# Side-chain edits in a minibinder against a Bacillota DNA topoisomerase

The target is a DNA topoisomerase from Bacillota, and the sequence used here may represent a single domain of it.

Target sequence: MQDVEKASETIEKVNVPDEVSDVVCDKCGAMMVYKMGRFGKFLACPNFPECRNTKAIVEKINVPCPKCGAALIKRKTKRGKVFYGCEKYPECDFVSWDMPSGENCPKCGAIMVNKVGPRGKYVACSNKDCGYIERSVKKGTENDVEK

The binding site spans several strands and their neighbouring loops, where aromatic side chains lie among arginines and lysines. The starting design is an 85-residue minibinder that meets this surface with three helices and the loops between them.

Starting binder sequence: GPPMSMSPEERAALVAELLEDFRDFAKDFIRIMPGSEKLSNEELAEVVINLYGQENGMGAFLKMLYENSPEIREEIIRIVEEVMQ

In silico complex, binder last:
């Protein structure tokens, strides 16, 4: 008598060498695969080296570039510091060490950025001539993109 | 011409740092992409710099130099050749 029931048929034991993505290679038509390096993931054509197509996977944040309106990309330097740069670089050279908050300064209209100071997190105007600072919110506040 | 906003010394230091970063990136690419050895050094350099240039503005800057400076192009090809060994 046996009433063994394996409820989970979706076995995580499937070891695919490379995970297949939903991106079609625009050169050869194959489904591109994820590759994982020390610098993060990227997409490559499985027909490499006969097809040499590759695509970076960038972390876009939901705050537009204040200079040109294009997407901002989160990236790390070699030393591990996070920064945010415009996807249209070098045509648009916007970079920021601080994450833009998505708001504009109520005093001068410049972009507001998230900062960490001796008293903890706060939001400040990126225009040094303005100097406006919001008080930090201690409670984990969920920021909506529409704000 | 090259981007403005830096002294020649500051730009040279940045380029040197980017070339070192590219070397590490290329090593990693070759390790995880079987078949890289079937490409010429120039072909492989082009693949790697093209991906590196998609990452962010620093990679795009080095890619632009690769496309517009014979000196940087040769250095990138040489880096790939060294990494392949």
């Amino acid at each position: 008598m046996q009433d063994v029931e394996k409820a989970s048929e979706t076995i995580e034991k499937v070891n695919v060498p490379d995970e297949v993505s939903d991106v079609v290679c625009d050169k050869c038509g194959a489904m591109m695969v994820y590759k994982m390096g020390r610098f993060g993931k990227f997409l490559a054509c499985p027909n490499f080296p006969e097809c040499r197509n590759t695509k970076a996977i960038v972390e876009k944040i939901n705050v537009p570039c204040p200079k040109c309106g294009a997407a901002l990309i989160k990236r790390k330097t070699k030393r591990g510091k996070v920064f945010y740069g415009c996807e249209k670089y070098p045509e648009c050279d916007f970079v920021s060490w601080d994450m833009p908050s998505g708001e504009n300064c109520p005093k001068c209209g410049a972009i507001m950025v998230n900062k960490v100071g001796p008293r903890g997190k706060y939001v400040a105007c990126s225009n040094k001539d303005c100097g406006y600072i919001e008080r930090s919110v201690k409670k984990g506040t969920e920021n909506d993109v529409e704000k | 011409g090259p981007p403005m906003s830096m002294s020649p010394e500051e730009r040279a230091a940045l380029v040197a740092e980017l070339l070192e970063d590219f070397r590490d990136f290329a090593k990693d690419f070759i390790r995880i992409m079987p078949g890289s050895e079937k490409l010429s050094n120039e072909e492989l350099a082009e693949v790697v710099i093209n991906l590196y240039g998609q990452e962010n503005g620093m990679g795009a800057f080095l890619k632009m130099l690769y496309e517009n400076s014979p000196e940087i192009r040769e250095e990138i090809i040489r880096i790939v050749e060294e990494v392949m060994q």

On the target, the site includes the aromatic residues Phe39, Phe42, Phe48, Phe83 and Tyr89 and the basic residues Arg38, Arg52, Arg75 and Lys78. All structures and effects described here are computed from models of the interface, not measured. Each variant is made from, and compared with, the current lead, which is initially the starting design.

## Q54G

Binder Gln54, in helix 2, hydrogen-bonds to the backbone of target Thr54 and Ala56. Replacing it with glycine leaves predicted affinity about the same. Gly54 only grazes Ala56, while new contacts appear elsewhere, including salt bridges from binder Glu10 and Asp21 to target Lys128 and Arg75, respectively. These may offset the lost hydrogen bonds. The edit is not kept.

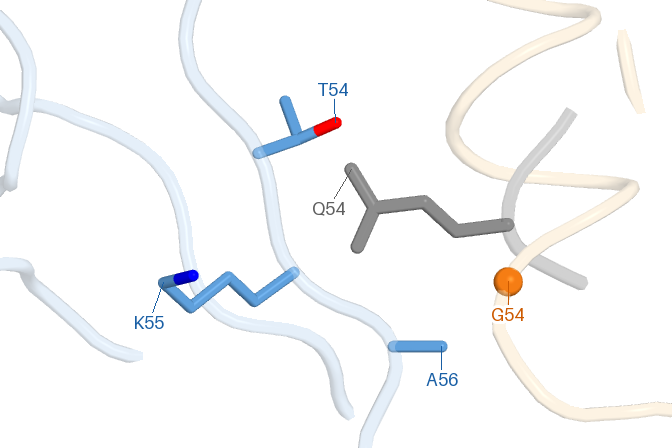
Q54G beside target Thr54, Lys55 and Ala56, with the old side chain in gray, the new residue in orange and target residues in blue. Each close-up shows one of several predicted models, with close polar atoms joined by dashes; the text goes by what most predictions agree on, which may be fewer bonds.

## L39E

Binder Leu39, in the loop after helix 1, rests against target Phe48, Pro49 and Arg52. With glutamate in its place, predicted affinity falls sharply. Glu39 still touches Pro49 and forms a salt bridge with Arg52, but the Phe48 contact disappears, as does the hydrogen bond from binder Gln54 to target Thr54. In this design, the new charge pair apparently cannot make up for those losses.

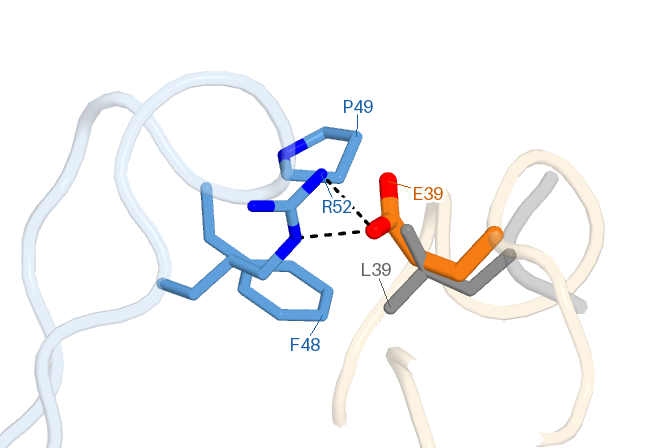
L39E with target Phe48, Pro49 and Arg52.

## F25Y

This edit adds a hydroxyl to binder Phe25, a helix 1 residue lying against target Phe39. Predicted affinity is essentially unchanged. Tyr25 makes the same contact, suggesting that the ring does the work and the hydroxyl is simply accommodated. The current lead retains phenylalanine.

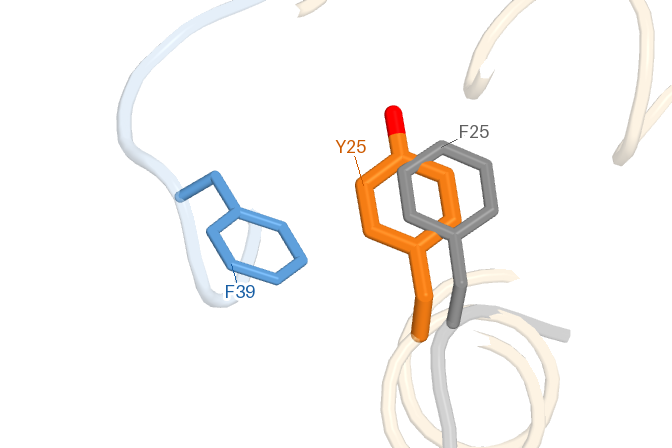
F25Y next to target Phe39.

## F61L

Binder Phe61, in helix 3, has only marginal contact with target Tyr89. Exchanging it for leucine has little effect on predicted affinity. Leu61 sits more fully against Tyr89, while binder Asn56 leaves target Arg75 and hydrogen-bonds to the backbone of target Glu87. The gains and losses seem to balance, and the edit is not adopted.

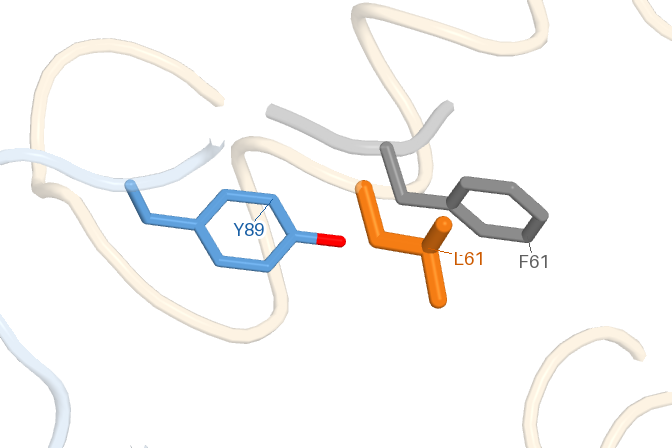
F61L next to target Tyr89.

## M33L

Binder Met33 reaches from the loop after helix 1 to target Lys35, Phe42, Ala44 and Phe48. When it becomes leucine, predicted affinity falls. Leu33 touches the same residues, so its contacts do not explain the drop, although binder Asn56 does lose contact with target Arg75. The flexible, unbranched methionine may fit among these side chains better than leucine does.

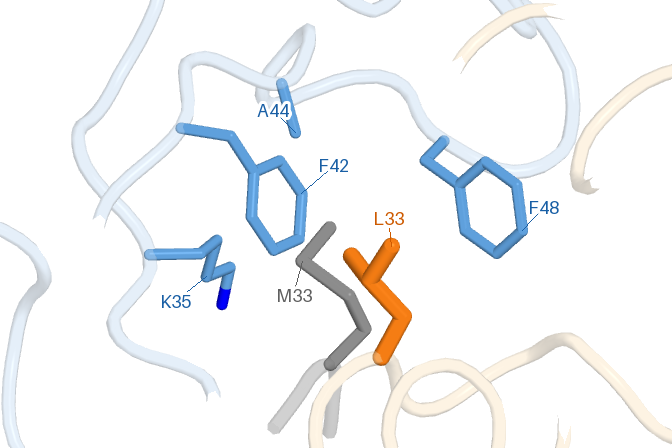
M33L among target Lys35, Phe42, Ala44 and Phe48.

## M33A

Alanine removes most of the Met33 side chain with which the binder touches that same patch. Predicted affinity falls steeply, and the modelling yields no reliable placement of the binder. New contacts therefore cannot be assigned, but a methyl group is probably too small to fill the space beside target Phe42 and Phe48.

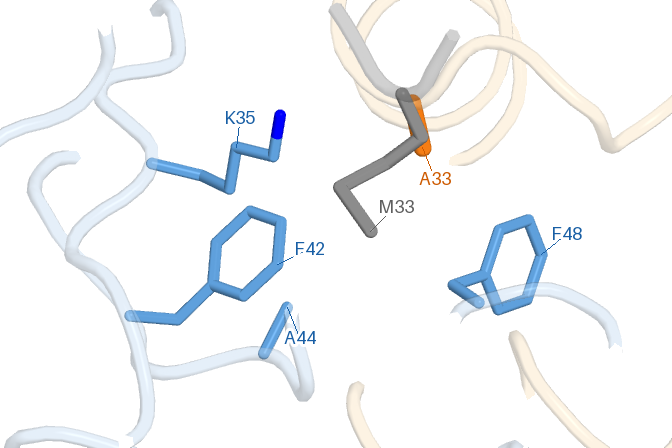
M33A with target Lys35, Phe42, Ala44 and Phe48.

## M33V

Here valine replaces binder Met33 at its contact with target Lys35, Phe42, Ala44 and Phe48. The result is a fall in predicted affinity. Val33 no longer reaches Ala44, though it keeps the other partners. Taken together, the leucine, alanine and valine variants suggest that this position needs length and shape as well as hydrophobicity. Met33 stays.

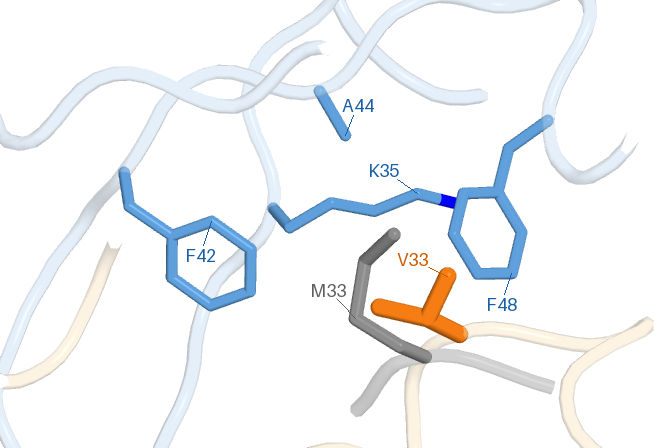
M33V among target Lys35, Phe42, Ala44 and Phe48.

## D21G

Binder Asp21, in helix 1, only brushes target Phe39 and Lys78. Predicted affinity holds steady when it becomes glycine. Gly21 retains a faint contact with Lys78, and the aspartate side chain appears to contribute little at this edge of the interface. The edit is not carried forward.

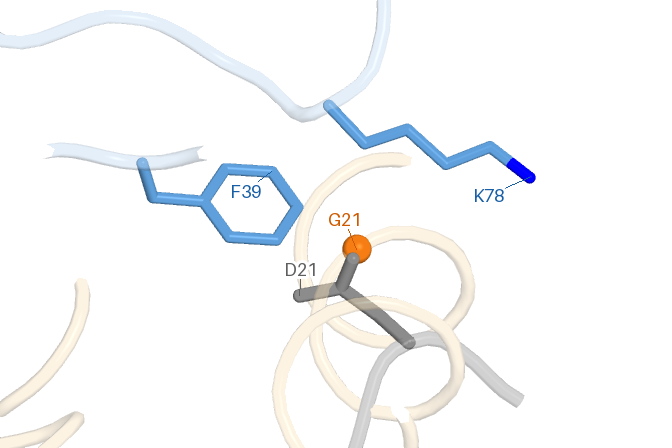
D21G near target Phe39 and Lys78.

## F29Y

Binder Phe29, in helix 1, sits against target Phe42 and Phe48. On conversion to tyrosine, predicted affinity falls by a wide margin. Tyr29 still touches both rings, but binder Leu51 loses target Lys55 and binder Gln54 loses its hydrogen bond to target Thr54. A likely explanation is that the hydroxyl is costly to bury in this nonpolar cluster and disturbs the seating of helix 2.

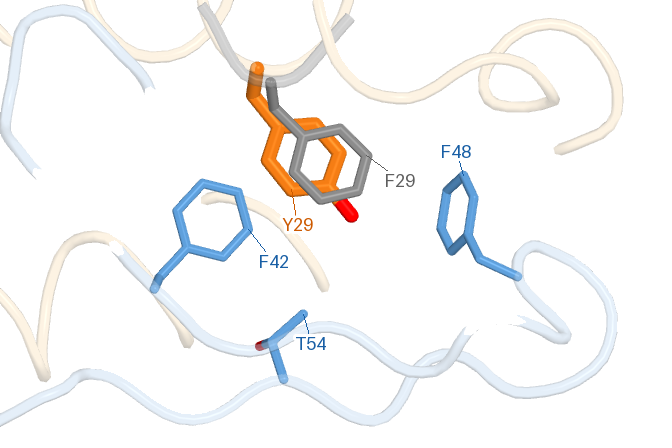
F29Y with target Phe42, Phe48 and Thr54.

## E20D

This edit shortens binder Glu20, a helix 1 residue just within reach of target Lys78, while preserving its charge. There is no appreciable change in predicted affinity. Asp20 makes no consistent target contact, and binder Leu51 loses target Lys55. Neither loss seems to matter much, and the current lead stays as it is.

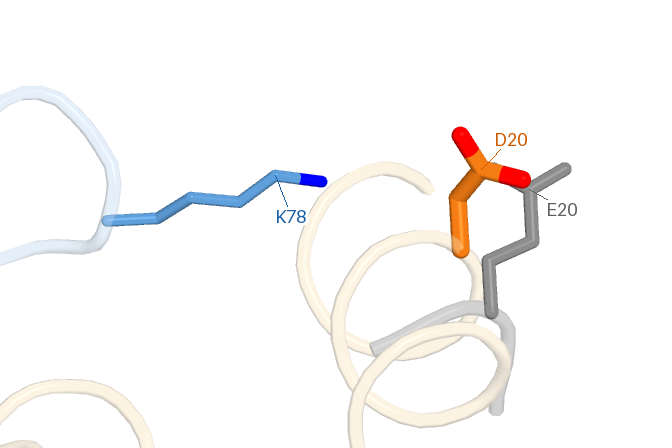
E20D near target Lys78.

## Q54R

Arginine replaces binder Gln54, the hydrogen-bond partner of the target backbone at Thr54 and Ala56. Predicted affinity falls. Those bonds give way to one between the backbone of Arg54 and target Arg75, and binder Leu51 loses target Lys55. Because glycine gives up the same bonds without penalty, the likelier cause is arginine's bulk or its positive charge near a basic surface.

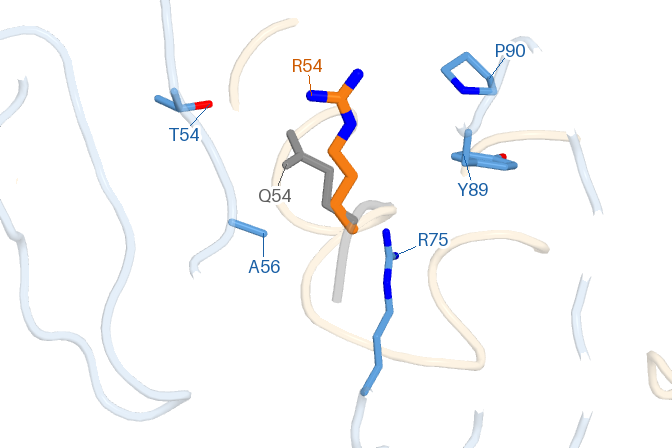
Q54R, with the old binder laid onto the new pose, beside target Thr54, Ala56, Arg75, Tyr89 and Pro90.

## L39A

Binder Leu39, which contacts target Phe48, Pro49 and Arg52, is trimmed to alanine. Predicted affinity falls relative to the current lead. Ala39 scarcely reaches Pro49, and the binder also loses its Asp24 salt bridge to target Lys78 and its Asn56 contact with target Arg75. The leucine's packing probably helps to seat the starting design.

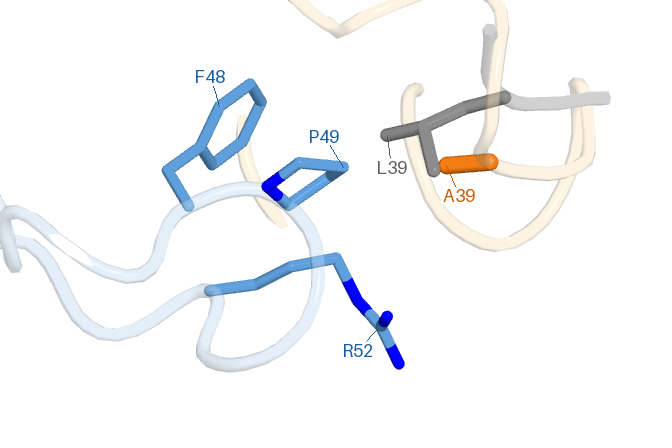
L39A with target Phe48, Pro49 and Arg52.

## G57F

Binder Gly57, in helix 3, makes only glancing contact with target Tyr89. With phenylalanine here, predicted affinity rises. The new ring nestles against target Arg75, Phe83, Gly85, Tyr89 and Val95. Binder Glu55 gains contact with target Phe39, while binder Asp24, Leu51 and Asn56 lose target Lys78, Lys55 and Arg75, respectively. Covering a largely nonpolar patch that glycine cannot fill probably outweighs those losses. This variant becomes the current lead.

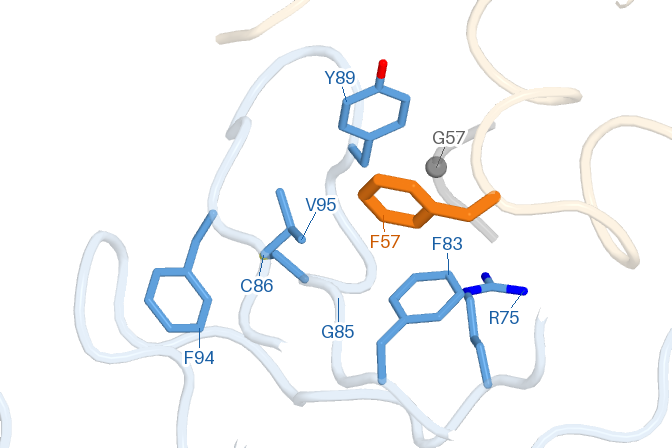
G57F with target Arg75, Phe83, Gly85, Cys86, Tyr89, Phe94 and Val95.

## L51M

In the current lead, Leu51 of helix 2 touches target Phe42, Thr54 and Ala56. Methionine gives about the same predicted affinity. Met51 keeps these partners and adds target Lys55. Elsewhere, binder Asp21 gains a salt bridge with target Arg38, while binder Asp28 loses some packing and its hydrogen bond to the Arg38 backbone. Contacts seem to be redistributed without net benefit, and Leu51 is retained.

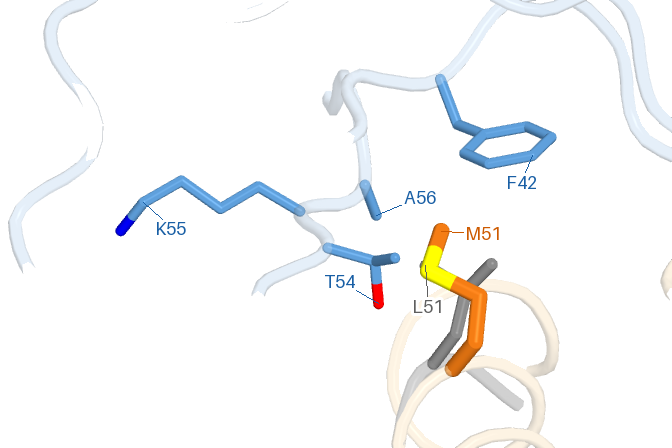
L51M with target Phe42, Thr54, Lys55 and Ala56.

## E55M

Binder Glu55, in helix 2, pairs with target Arg75 in the starting design but lies against target Phe39 and Ala56 in the current lead. Changing it to methionine brings a rise in predicted affinity. Met55 contacts target Gly40, Phe42 and Ala56, while binder Leu51 and Gln54 cease to pack against Ala56. An uncharged, flexible chain probably suits these nonpolar surroundings better than a carboxylate, which must shed water to be buried. G57F/E55M becomes the current lead.

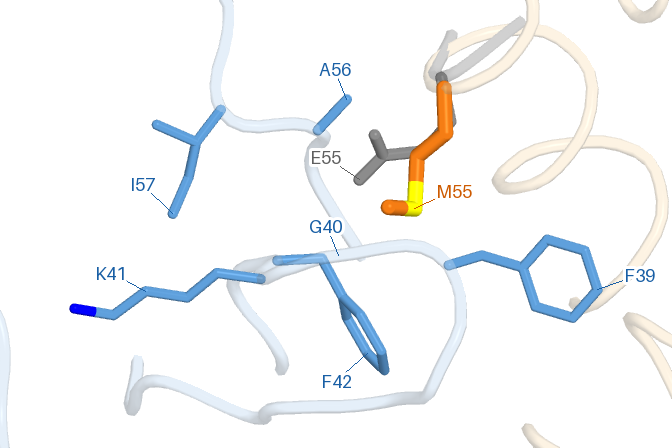
E55M with target Phe39, Gly40, Lys41, Phe42, Ala56 and Ile57.

## F61I

Binder Phe61 now rests against target Tyr89, and this edit turns it into isoleucine. Predicted affinity stays level. Ile61 preserves the contact, which suggests, as the earlier leucine variant does, that a nonpolar side chain here need not be aromatic. The edit is not kept.

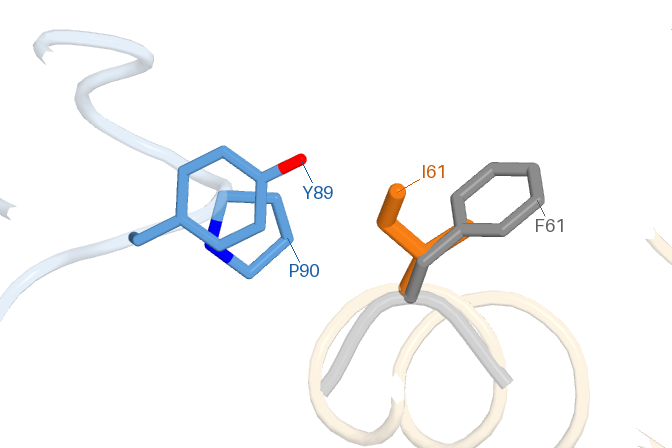
F61I beside target Tyr89 and Pro90.

## L39E on G57F/E55M

Glutamate again replaces binder Leu39, which still contacts target Phe48, Pro49 and Arg52. This time predicted affinity hardly moves. As before, Glu39 touches Pro49, pairs with Arg52 and gives up Phe48, and binder Gln54 loses its bond to target Thr54. Here, however, binder Leu51 and Gln54 regain packing against target Lys55 and Ala56, respectively. Those contacts, or the added support from Phe57 and Met55, may make the binder less dependent on this loop. Leu39 remains in the current lead.

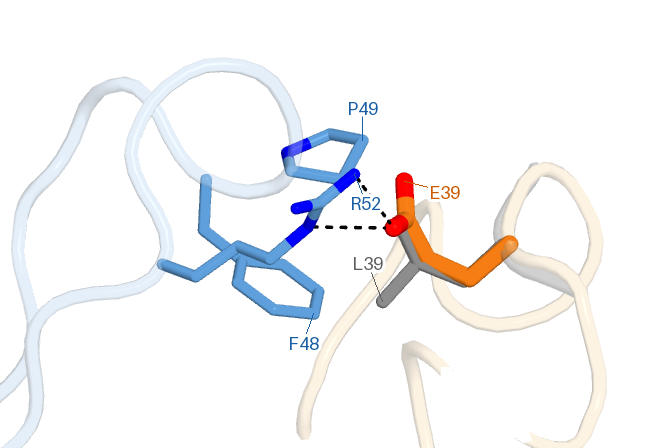
L39E with target Phe48, Pro49 and Arg52.

## K38R

Binder Lys38, in the same loop, leans on target Pro49. Substituting arginine produces no clear shift in predicted affinity. Arg38 of the binder keeps that contact and adds a salt bridge with target Glu50. The pair may be too exposed to water to contribute much, and the edit is not adopted.

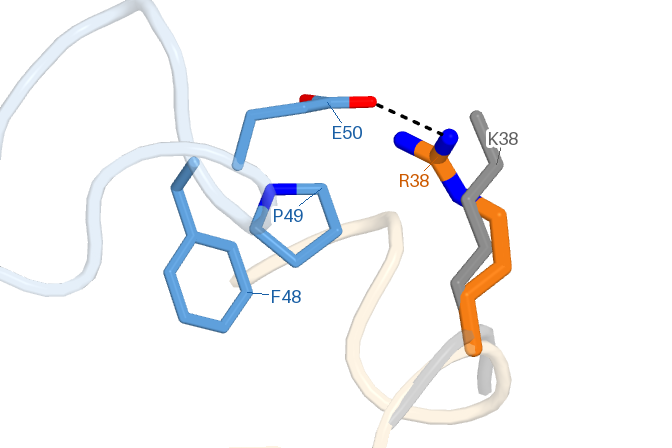
K38R with target Phe48, Pro49 and Glu50.

## The G57F/E55M design

The best design overall is G57F/E55M. Its predicted affinity is far above that of the starting design, and its interface is modelled with confidence.

Final binder sequence: GPPMSMSPEERAALVAELLEDFRDFAKDFIRIMPGSEKLSNEELAEVVINLYGQMNFMGAFLKMLYENSPEIREEIIRIVEEVMQ

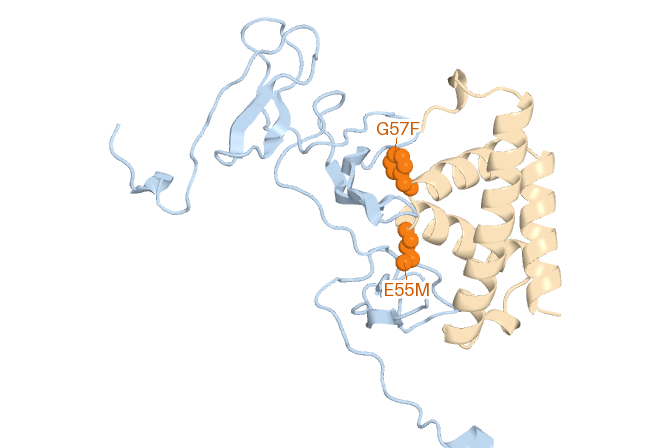
The whole final complex, with the target in pale blue, the binder in pale orange and the G57F/E55M side chains as orange spheres.

## What the target wants from a binder

The predictions favor well-fitted nonpolar side chains on two patches of the target. Around target Phe42 and Phe48, they favor phenylalanine at binder position 29 and long, flexible methionines at 33 and 55. Leucine is the safest choice tested at binder position 39, although its advantage over glutamate disappears in G57F/E55M. On the patch around target Phe83, Tyr89 and Val95, they favor a large ring at binder position 57, where phenylalanine is the only replacement tested.

Polar contacts border these patches in the final model: binder Asp28 and Gln54 hydrogen-bond to the target backbone, and binder Glu43 pairs with target Arg52. Of these, only Gln54 is probed, and its side chain appears dispensable in the starting design. Binder positions 20, 21, 25, 38, 51 and 61 tolerate the mostly conservative edits tried.

The predictions argue against a hydroxyl on binder Phe29, a shorter or branched side chain at 33, alanine at 39 and arginine at 54. Although the site is rich in charged residues, the new salt bridges from binder positions 38 and 39 bring no computed gain. Predicted affinity rises where a nonpolar side chain replaces a glycine or a carboxylate beside the target's aromatic residues.